# Fitting a helical minibinder to a DUF177 domain-containing protein

A leucine projected from a helix of the target, a DUF177 domain-containing protein, offering a hydrophobic foothold beside acidic side chains. A strand bearing a phenylalanine and an arginine extended the site, as did several polar loop residues. The binder set against this surface was an 81-residue helical minibinder.

Target sequence: MSAFKTLQFPTANIPPEGAAYAGEIAFQNLAIDPEDRFAFPSPLHFAFNLMIVNNDVVVTGKLSGVIEVMCDRCTDDAPCEVEVDDVFHRYENVIGDIIDLTEDIREDILLVFPQSFLCSEACRGLCPSCGSNLNREYCTCTATADADPDTPWRQLDSLKLK

Starting binder: GRRAKLERIERKLERQIAELEIKYEQLQIKIAMFVINNAQYRGTPAYELELYGMTKRLERVYKQIEQKKARLANVRAQLAQ

Folding the sequences together gives this model.
Amino acid sequence: MSAFKTLQFPTANIPPEGAAYAGEIAFQNLAIDPEDRFAFPSPLHFAFNLMIVNNDVVVTGKLSGVIEVMCDRCTDDAPCEVEVDDVFHRYENVIGDIIDLTEDIREDILLVFPQSFLCSEACRGLCPSCGSNLNREYCTCTATADADPDTPWRQLDSLKLK
Amino acid sequence: GRRAKLERIERKLERQIAELEIKYEQLQIKIAMFVINNAQYRGTPAYELELYGMTKRLERVYKQIEQKKARLANVRAQLAQ
Repeated sequence: MSAFKTLQFPTANIPPEGAAYAGEIAFQNLAIDPEDRFAFPSPLHFAFNLMIVNNDVVVTGKLSGVIEVMCDRCTDDAPCEVEVDDVFHRYENVIGDIIDLTEDIREDILLVFPQSFLCSEACRGLCPSCGSNLNREYCTCTATADADPDTPWRQLDSLKLK
Repeated sequence: GRRAKLERIERKLERQIAELEIKYEQLQIKIAMFVINNAQYRGTPAYELELYGMTKRLERVYKQIEQKKARLANVRAQLAQ
């Protein structure tokens, strides 16, 4: 798999069936840096076809990758697949130049990043009292500080330890 | 601390939403102008492919705005505690 530092491609000599480019690019080379919620342990994969249409270059293609996203409930990082299967960009009057897809591809992939994310559908989250990750441990904390003592279900929650 | 971190996230989300709303409006105009200026090519493969691409991008921008607004509301609720 070819590793690219930029998404720059020549437009001279594009054949009638198009010029195909495939490979991978690190997210940092798209000016996408790690932040609180997102990390990028592996590169973005791409496959493009560049075609001449009239005097324009039309780019079609696909993007795929795996990013790490912090879970909204338990705050652990988990892998998240991101895909764009409908890349389309038209570059007018560029035949003979080098075109740079970097900014456009950056925008395409950022638009499919999740803003709401759970590590699994069964994520149990954090204990509101002690902050323990309930997916990895059971805690004996109860909501008794906030709960009505006449509420039987609260007492059942505190008794579910085994 | 945690409050200062939440305030940074709040301001970042506000900026990102404002930028996306501008992109949404610009893309709406671009689509409208494309339809108007290319009406004679309606139904051709090239026309439909470009319209589809712009429409899908508009839909994704809208979804990002709505999701970020929901996240912003959650951050603001935490700051109000």

All structures and binding changes described here were predicted by computation, not measured in the laboratory.

In the starting complex, the binder's first helix formed salt bridges from K12 to target E35 and from K23 to target E107. Its second helix ran from the target's F88 and R90, past the helical leucine L111, to Q115 in a loop. Each mutant was made from, and compared with, the best design up to that point, called the baseline.

## 1. R57F

For binding to the target, R57F was predicted to be beneficial. The arginine, on the binder's second helix, had formed a salt bridge with target D108 and a hydrogen bond to the backbone of target F88. Phenylalanine instead lay against target E107 and L111, while binder R60 lost its contact with target V112. Covering the leucine with a flat ring was apparently worth more than the polar bonds surrendered. R57F entered the baseline.

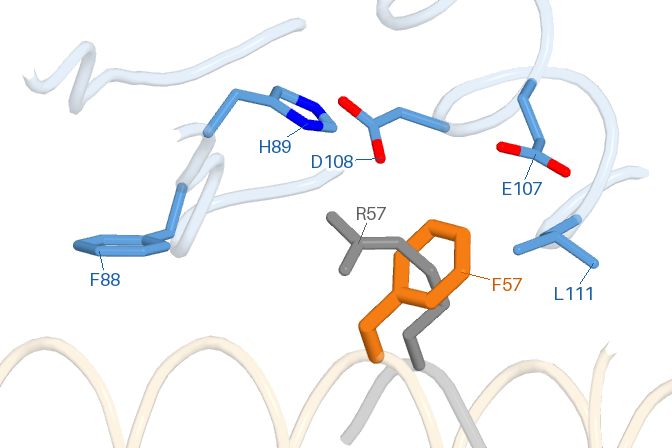
R57F near target F88, E107, D108 and L111, with the old side chain in gray, the new one in orange and target residues in blue. The close-ups each come from a single predicted structure, whose polar contacts are dashed; the text goes by what most predictions agree on, which may be fewer bonds.

## 2. F57Q and K69E

Following F57Q and K69E, the modelled complex showed greatly impaired binding. Glutamine gave up the ring's packing against target E107 and L111 and only grazed H89 and D108, while binder K56 came away from target D86. Binder position 69 had no lasting contact as either residue. Loss of the ring was therefore the likelier cause, although the charge reversal could have contributed. Neither substitution was kept.

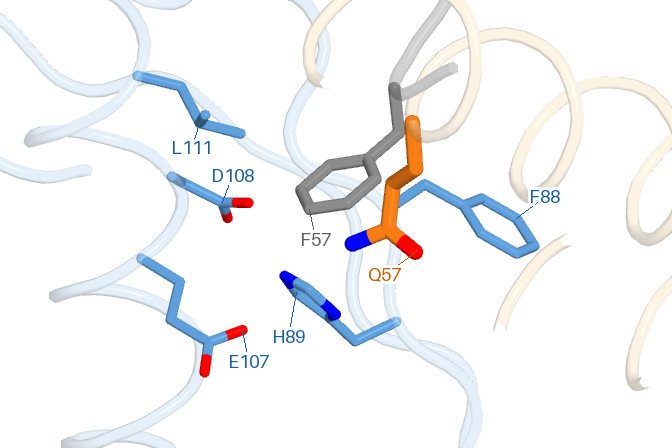
F57Q beside target H89, E107, D108 and L111.

## 3. R71F

The model suggested that R71F left affinity far lower than before. Binder R71, late in the second helix, had sat near the like charge of target R37, so removing it might have relieved repulsion. The phenylalanine mutant, however, could not be placed reliably on the target, leaving no contacts to explain the loss. R71 stayed.

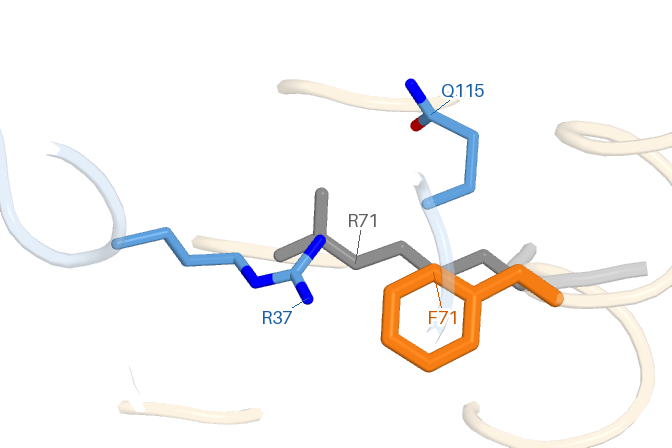
R71F with target R37 and Q115.

## 4. M54N

Applied to the baseline, M54N favored binding in the prediction. Methionine at this second-helix position had made no persistent contact, and asparagine merely brushed target F88. So marginal a contact did not account for the gain. M54N was carried forward alongside R57F.

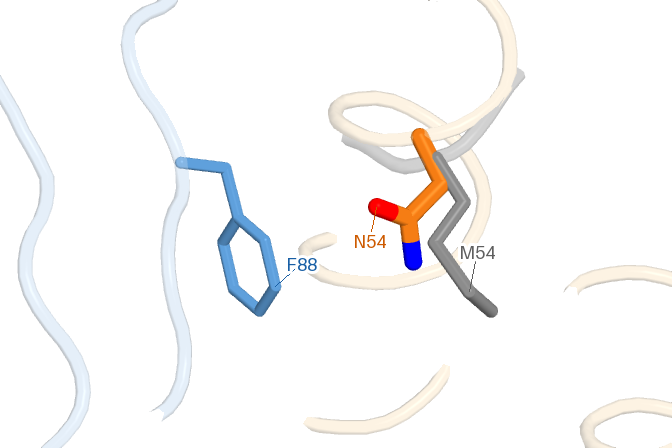
M54N next to target F88.

## 5. E50V and K56Q

The pair E50V and K56Q registered as a probable large impairment of computed binding. On the second helix, E50 had rested against target F88 and R90 and formed a salt bridge with the latter. The short, uncharged valine reached only F88. Binder K56 had leaned on target D86, which glutamine scarcely met.

Binder R60 gained a salt bridge to target D108, but L49 and F57 lost their packing against target T60 and D108, respectively. Removing charges that complemented the target plausibly caused the loss, though the blame could not be apportioned. Both substitutions were discarded.

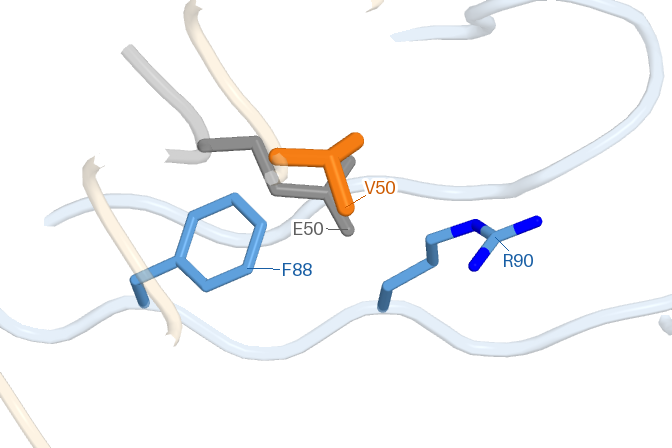
E50V with target F88 and R90.

## 6. I9E and Q67L

Relative to the baseline, the predicted binding outcome for I9E with Q67L was a gain. On the first helix, I9 had lacked a steady partner, whereas glutamate came just within reach of the oppositely charged target R37. On the second, leucine packed against target Q115, as Q67 had done. Binder R71 also acquired a salt bridge to target D72 and a hydrogen bond to the backbone of Q115.

Better charge matching and a better seated R71 were reasonable explanations, but neither substitution could be credited alone. Both joined the baseline.

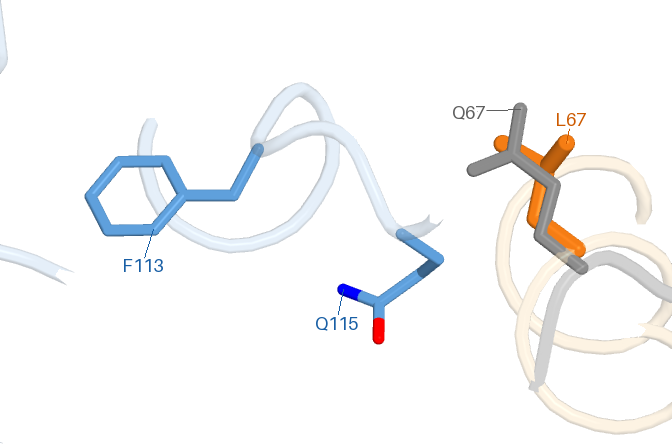
Q67L near target F113 and Q115.

## 7. Q64R

Q64R was predicted to be strongly detrimental to binding. From the second helix, Q64 had hydrogen-bonded to target Q115 and to the backbone of L111 and F113. Arginine packed against L111 and F113 but preserved only the bond to F113. Binder K68 gained a hydrogen bond to target Q115, while R60 parted from target L111 and R71 from target R37.

A glutamine amide both donates and accepts hydrogen bonds, and the longer arginine side chain, solely a donor, probably could not satisfy the same partners. Q64 was retained.

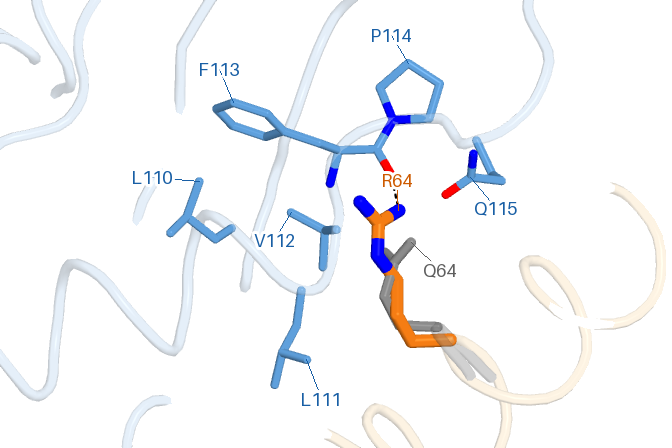
Q64R along the target segment from L110 to Q115.

## 8. F57H

Following F57H, the complex showed essentially unchanged binding in the model. Phenylalanine in this baseline lay against target D108 and L111, and histidine touched both only lightly. Taken with the arginine and glutamine results, this suggested that a flat ring mattered more here than strong hydrophobicity. The baseline kept F57.

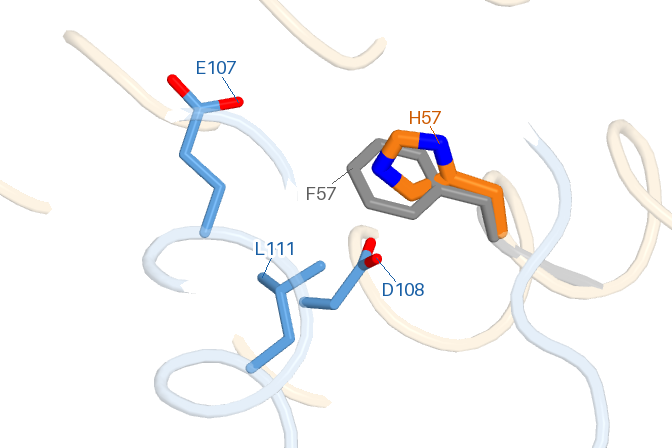
F57H beside target E107, D108 and L111.

## 9. E50M

The model suggested that E50M left affinity lower than before. Methionine maintained the packing against target F88 and R90 but could not form the salt bridge, which pointed to charge as the missing ingredient. Binder L49 and F57 also lost contact with target T60 and D108, respectively, and Q64 lost its hydrogen bond to target Q115. The mutant was set aside.

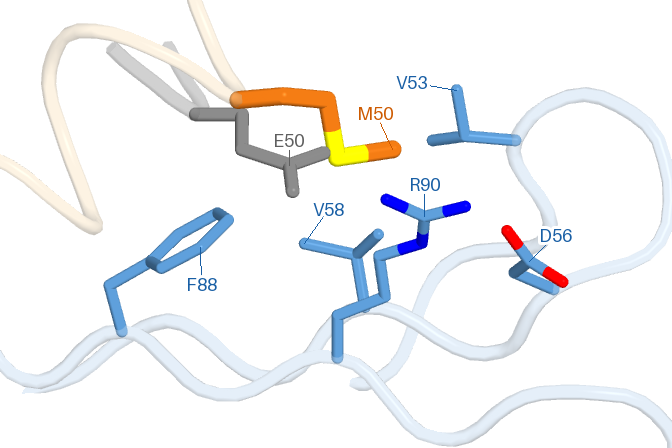
E50M among target V53, V58, F88 and R90.

## 10. Q26I

Applied to the baseline, Q26I was computed to be binding-neutral. Neither glutamine nor isoleucine at this first-helix position engaged the target consistently, which presumably made the change in polarity unimportant. The substitution was not adopted.

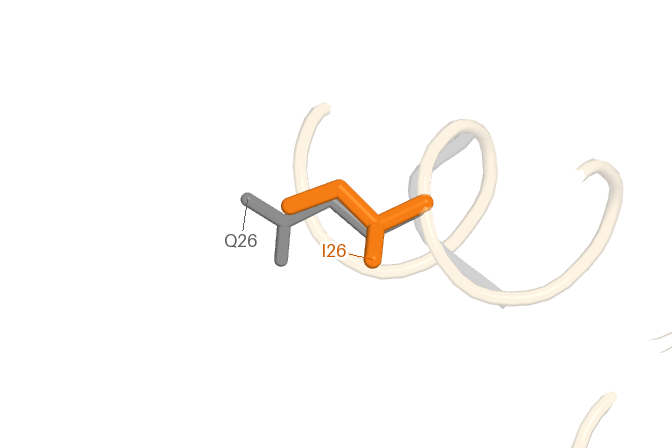
Q26I on the binder, with no target residue near enough to be drawn.

## 11. A39P and V61A

A39P with V61A was a probable wash for predicted binding. Position 39, in the binder's first helix, had no stable contact before or after. On the second helix, alanine still met target L111 as V61 had. Binder L20 now touched that leucine too, perhaps compensating for the smaller side chain, while Q64 ceased packing against target Q115. The baseline remained as it was.

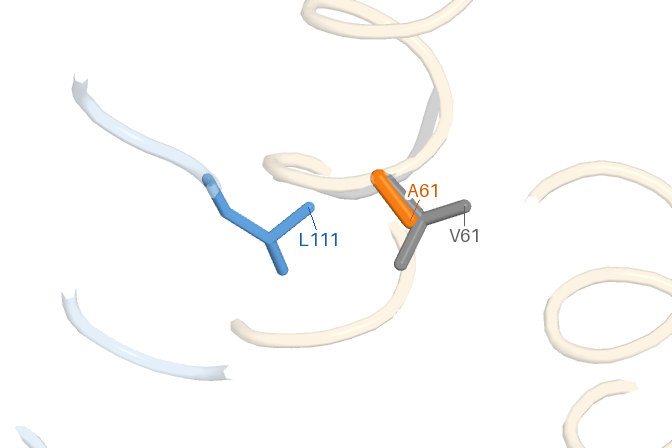
V61A against target L111.

## 12. E50Y

Compared with the baseline, the expected binding outcome for E50Y was a loss. Tyrosine, like methionine, lay against target F88 and R90 without pairing with the arginine's charge. A salt bridge appeared between binder R8 and target D36, but F57 lost its packing against target D108 and Q64 its hydrogen bond to target Q115. Aromatic bulk seemed no substitute for the carboxylate, and E50 stayed.

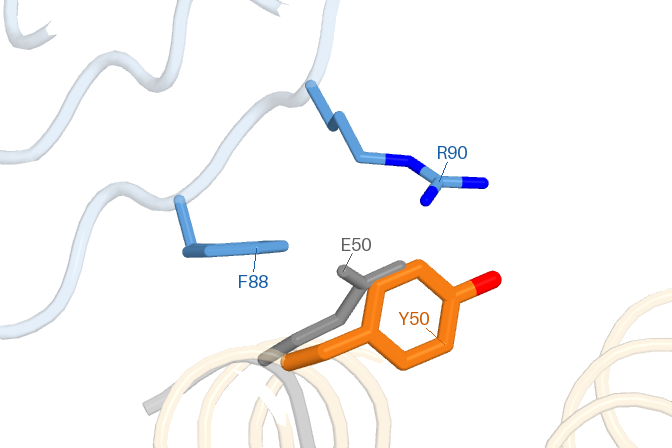
E50Y with target F88 and R90.

## 13. K68E

For binding to the target, K68E was predicted to be severely detrimental. The lysine, on the second helix, had rested against target Q115. The mutant yielded no trustworthy arrangement of the complex, so its contacts could not be read. Repulsion from a site rich in acidic residues was one possible cause. K68 was kept.

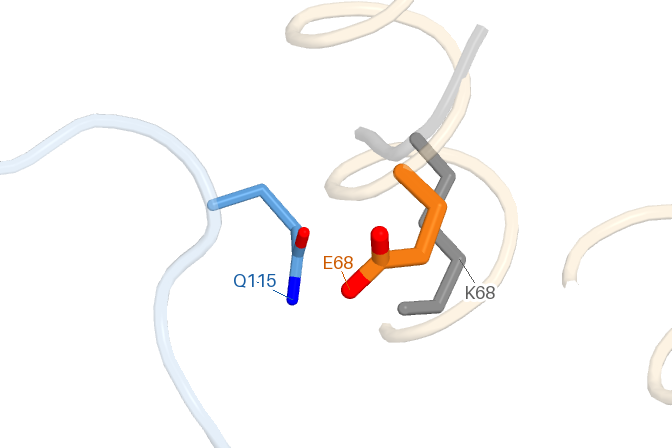
K68E near target Q115, with the mutant superimposed on the baseline's pose.

## 14. E9K and L13I

Following E9K and L13I, the modelled complex showed impaired binding. On the first helix, E9 had grazed target R37 and L13 had grazed target Q115, and neither replacement held a steady contact. Binder Q64 also stopped packing against Q115. Lysine may have been repelled by R37, but this mutant could not separate the two substitutions. Neither was carried forward.

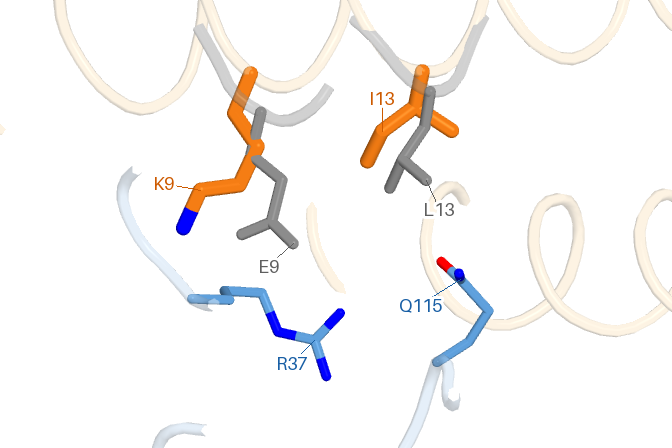
E9K and L13I with target R37 and Q115.

## 15. E9K

The model suggested that E9K alone left affinity lower than before, so the charge reversal sufficed for a loss without L13I. The light contact with target R37 vanished again. Target Q115 also lost its hydrogen bond with binder Q64 and its packing with both Q64 and R71. An acid seemed to suit the neighborhood of R37 better than a base, even without a firm salt bridge. E9 remained.

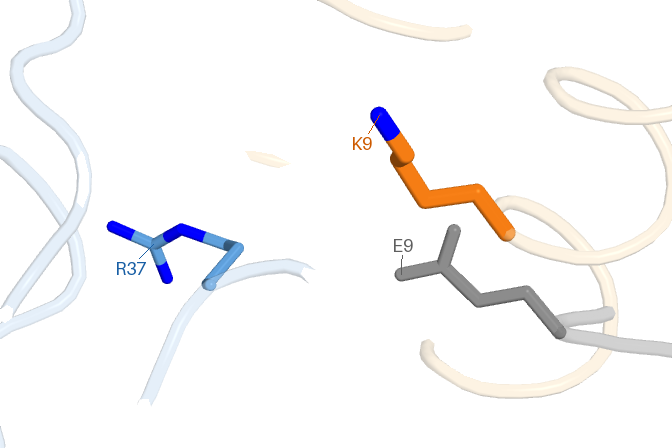
E9K with target R37.

## The resulting design and what the target wants

The best design carried I9E, M54N, R57F and Q67L, the combination reached in mutant 6. It was predicted to bind far better than the starting design, and its interface was modelled with confidence.

Final binder: GRRAKLEREERKLERQIAELEIKYEQLQIKIAMFVINNAQYRGTPAYELELYGNTKFLERVYKQIELKKARLANVRAQLAQ

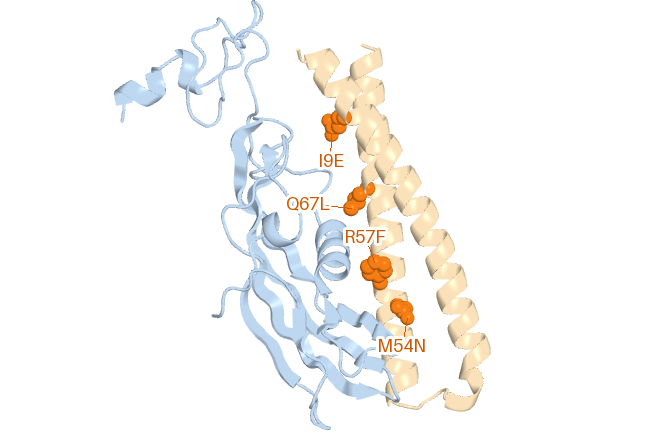
The whole final complex, with the target in pale blue, the binder in pale orange and the side chains changed from the start as orange spheres.

The predictions favored a second helix that covered target L111 and made polar bonds on either side. At the center, they preferred a flat ring at binder position 57, either phenylalanine or histidine, and accepted valine or alanine at 61. Toward the strand, they favored glutamate at 50 to pair with target R90. Toward the Q115 loop, they favored glutamine at 64 for its hydrogen bonds, lysine at 68 and arginine at 71. Asparagine at 54 helped for no evident reason, and leucine at 67 was supported only in combination with glutamate at 9.

Salt bridges from binder K12 to target E35, K23 to E107, and R60 to D86 and D108 completed the modelled interface, along with packing by binder L49 and K56, though none of these positions was tested alone.

The predictions argued against trading the acid at binder position 50 for an uncharged side chain, placing arginine at 64, using a flexible polar residue at 57, reversing the charge at 9 or 68, or replacing R71 with phenylalanine merely because a like charge lay nearby.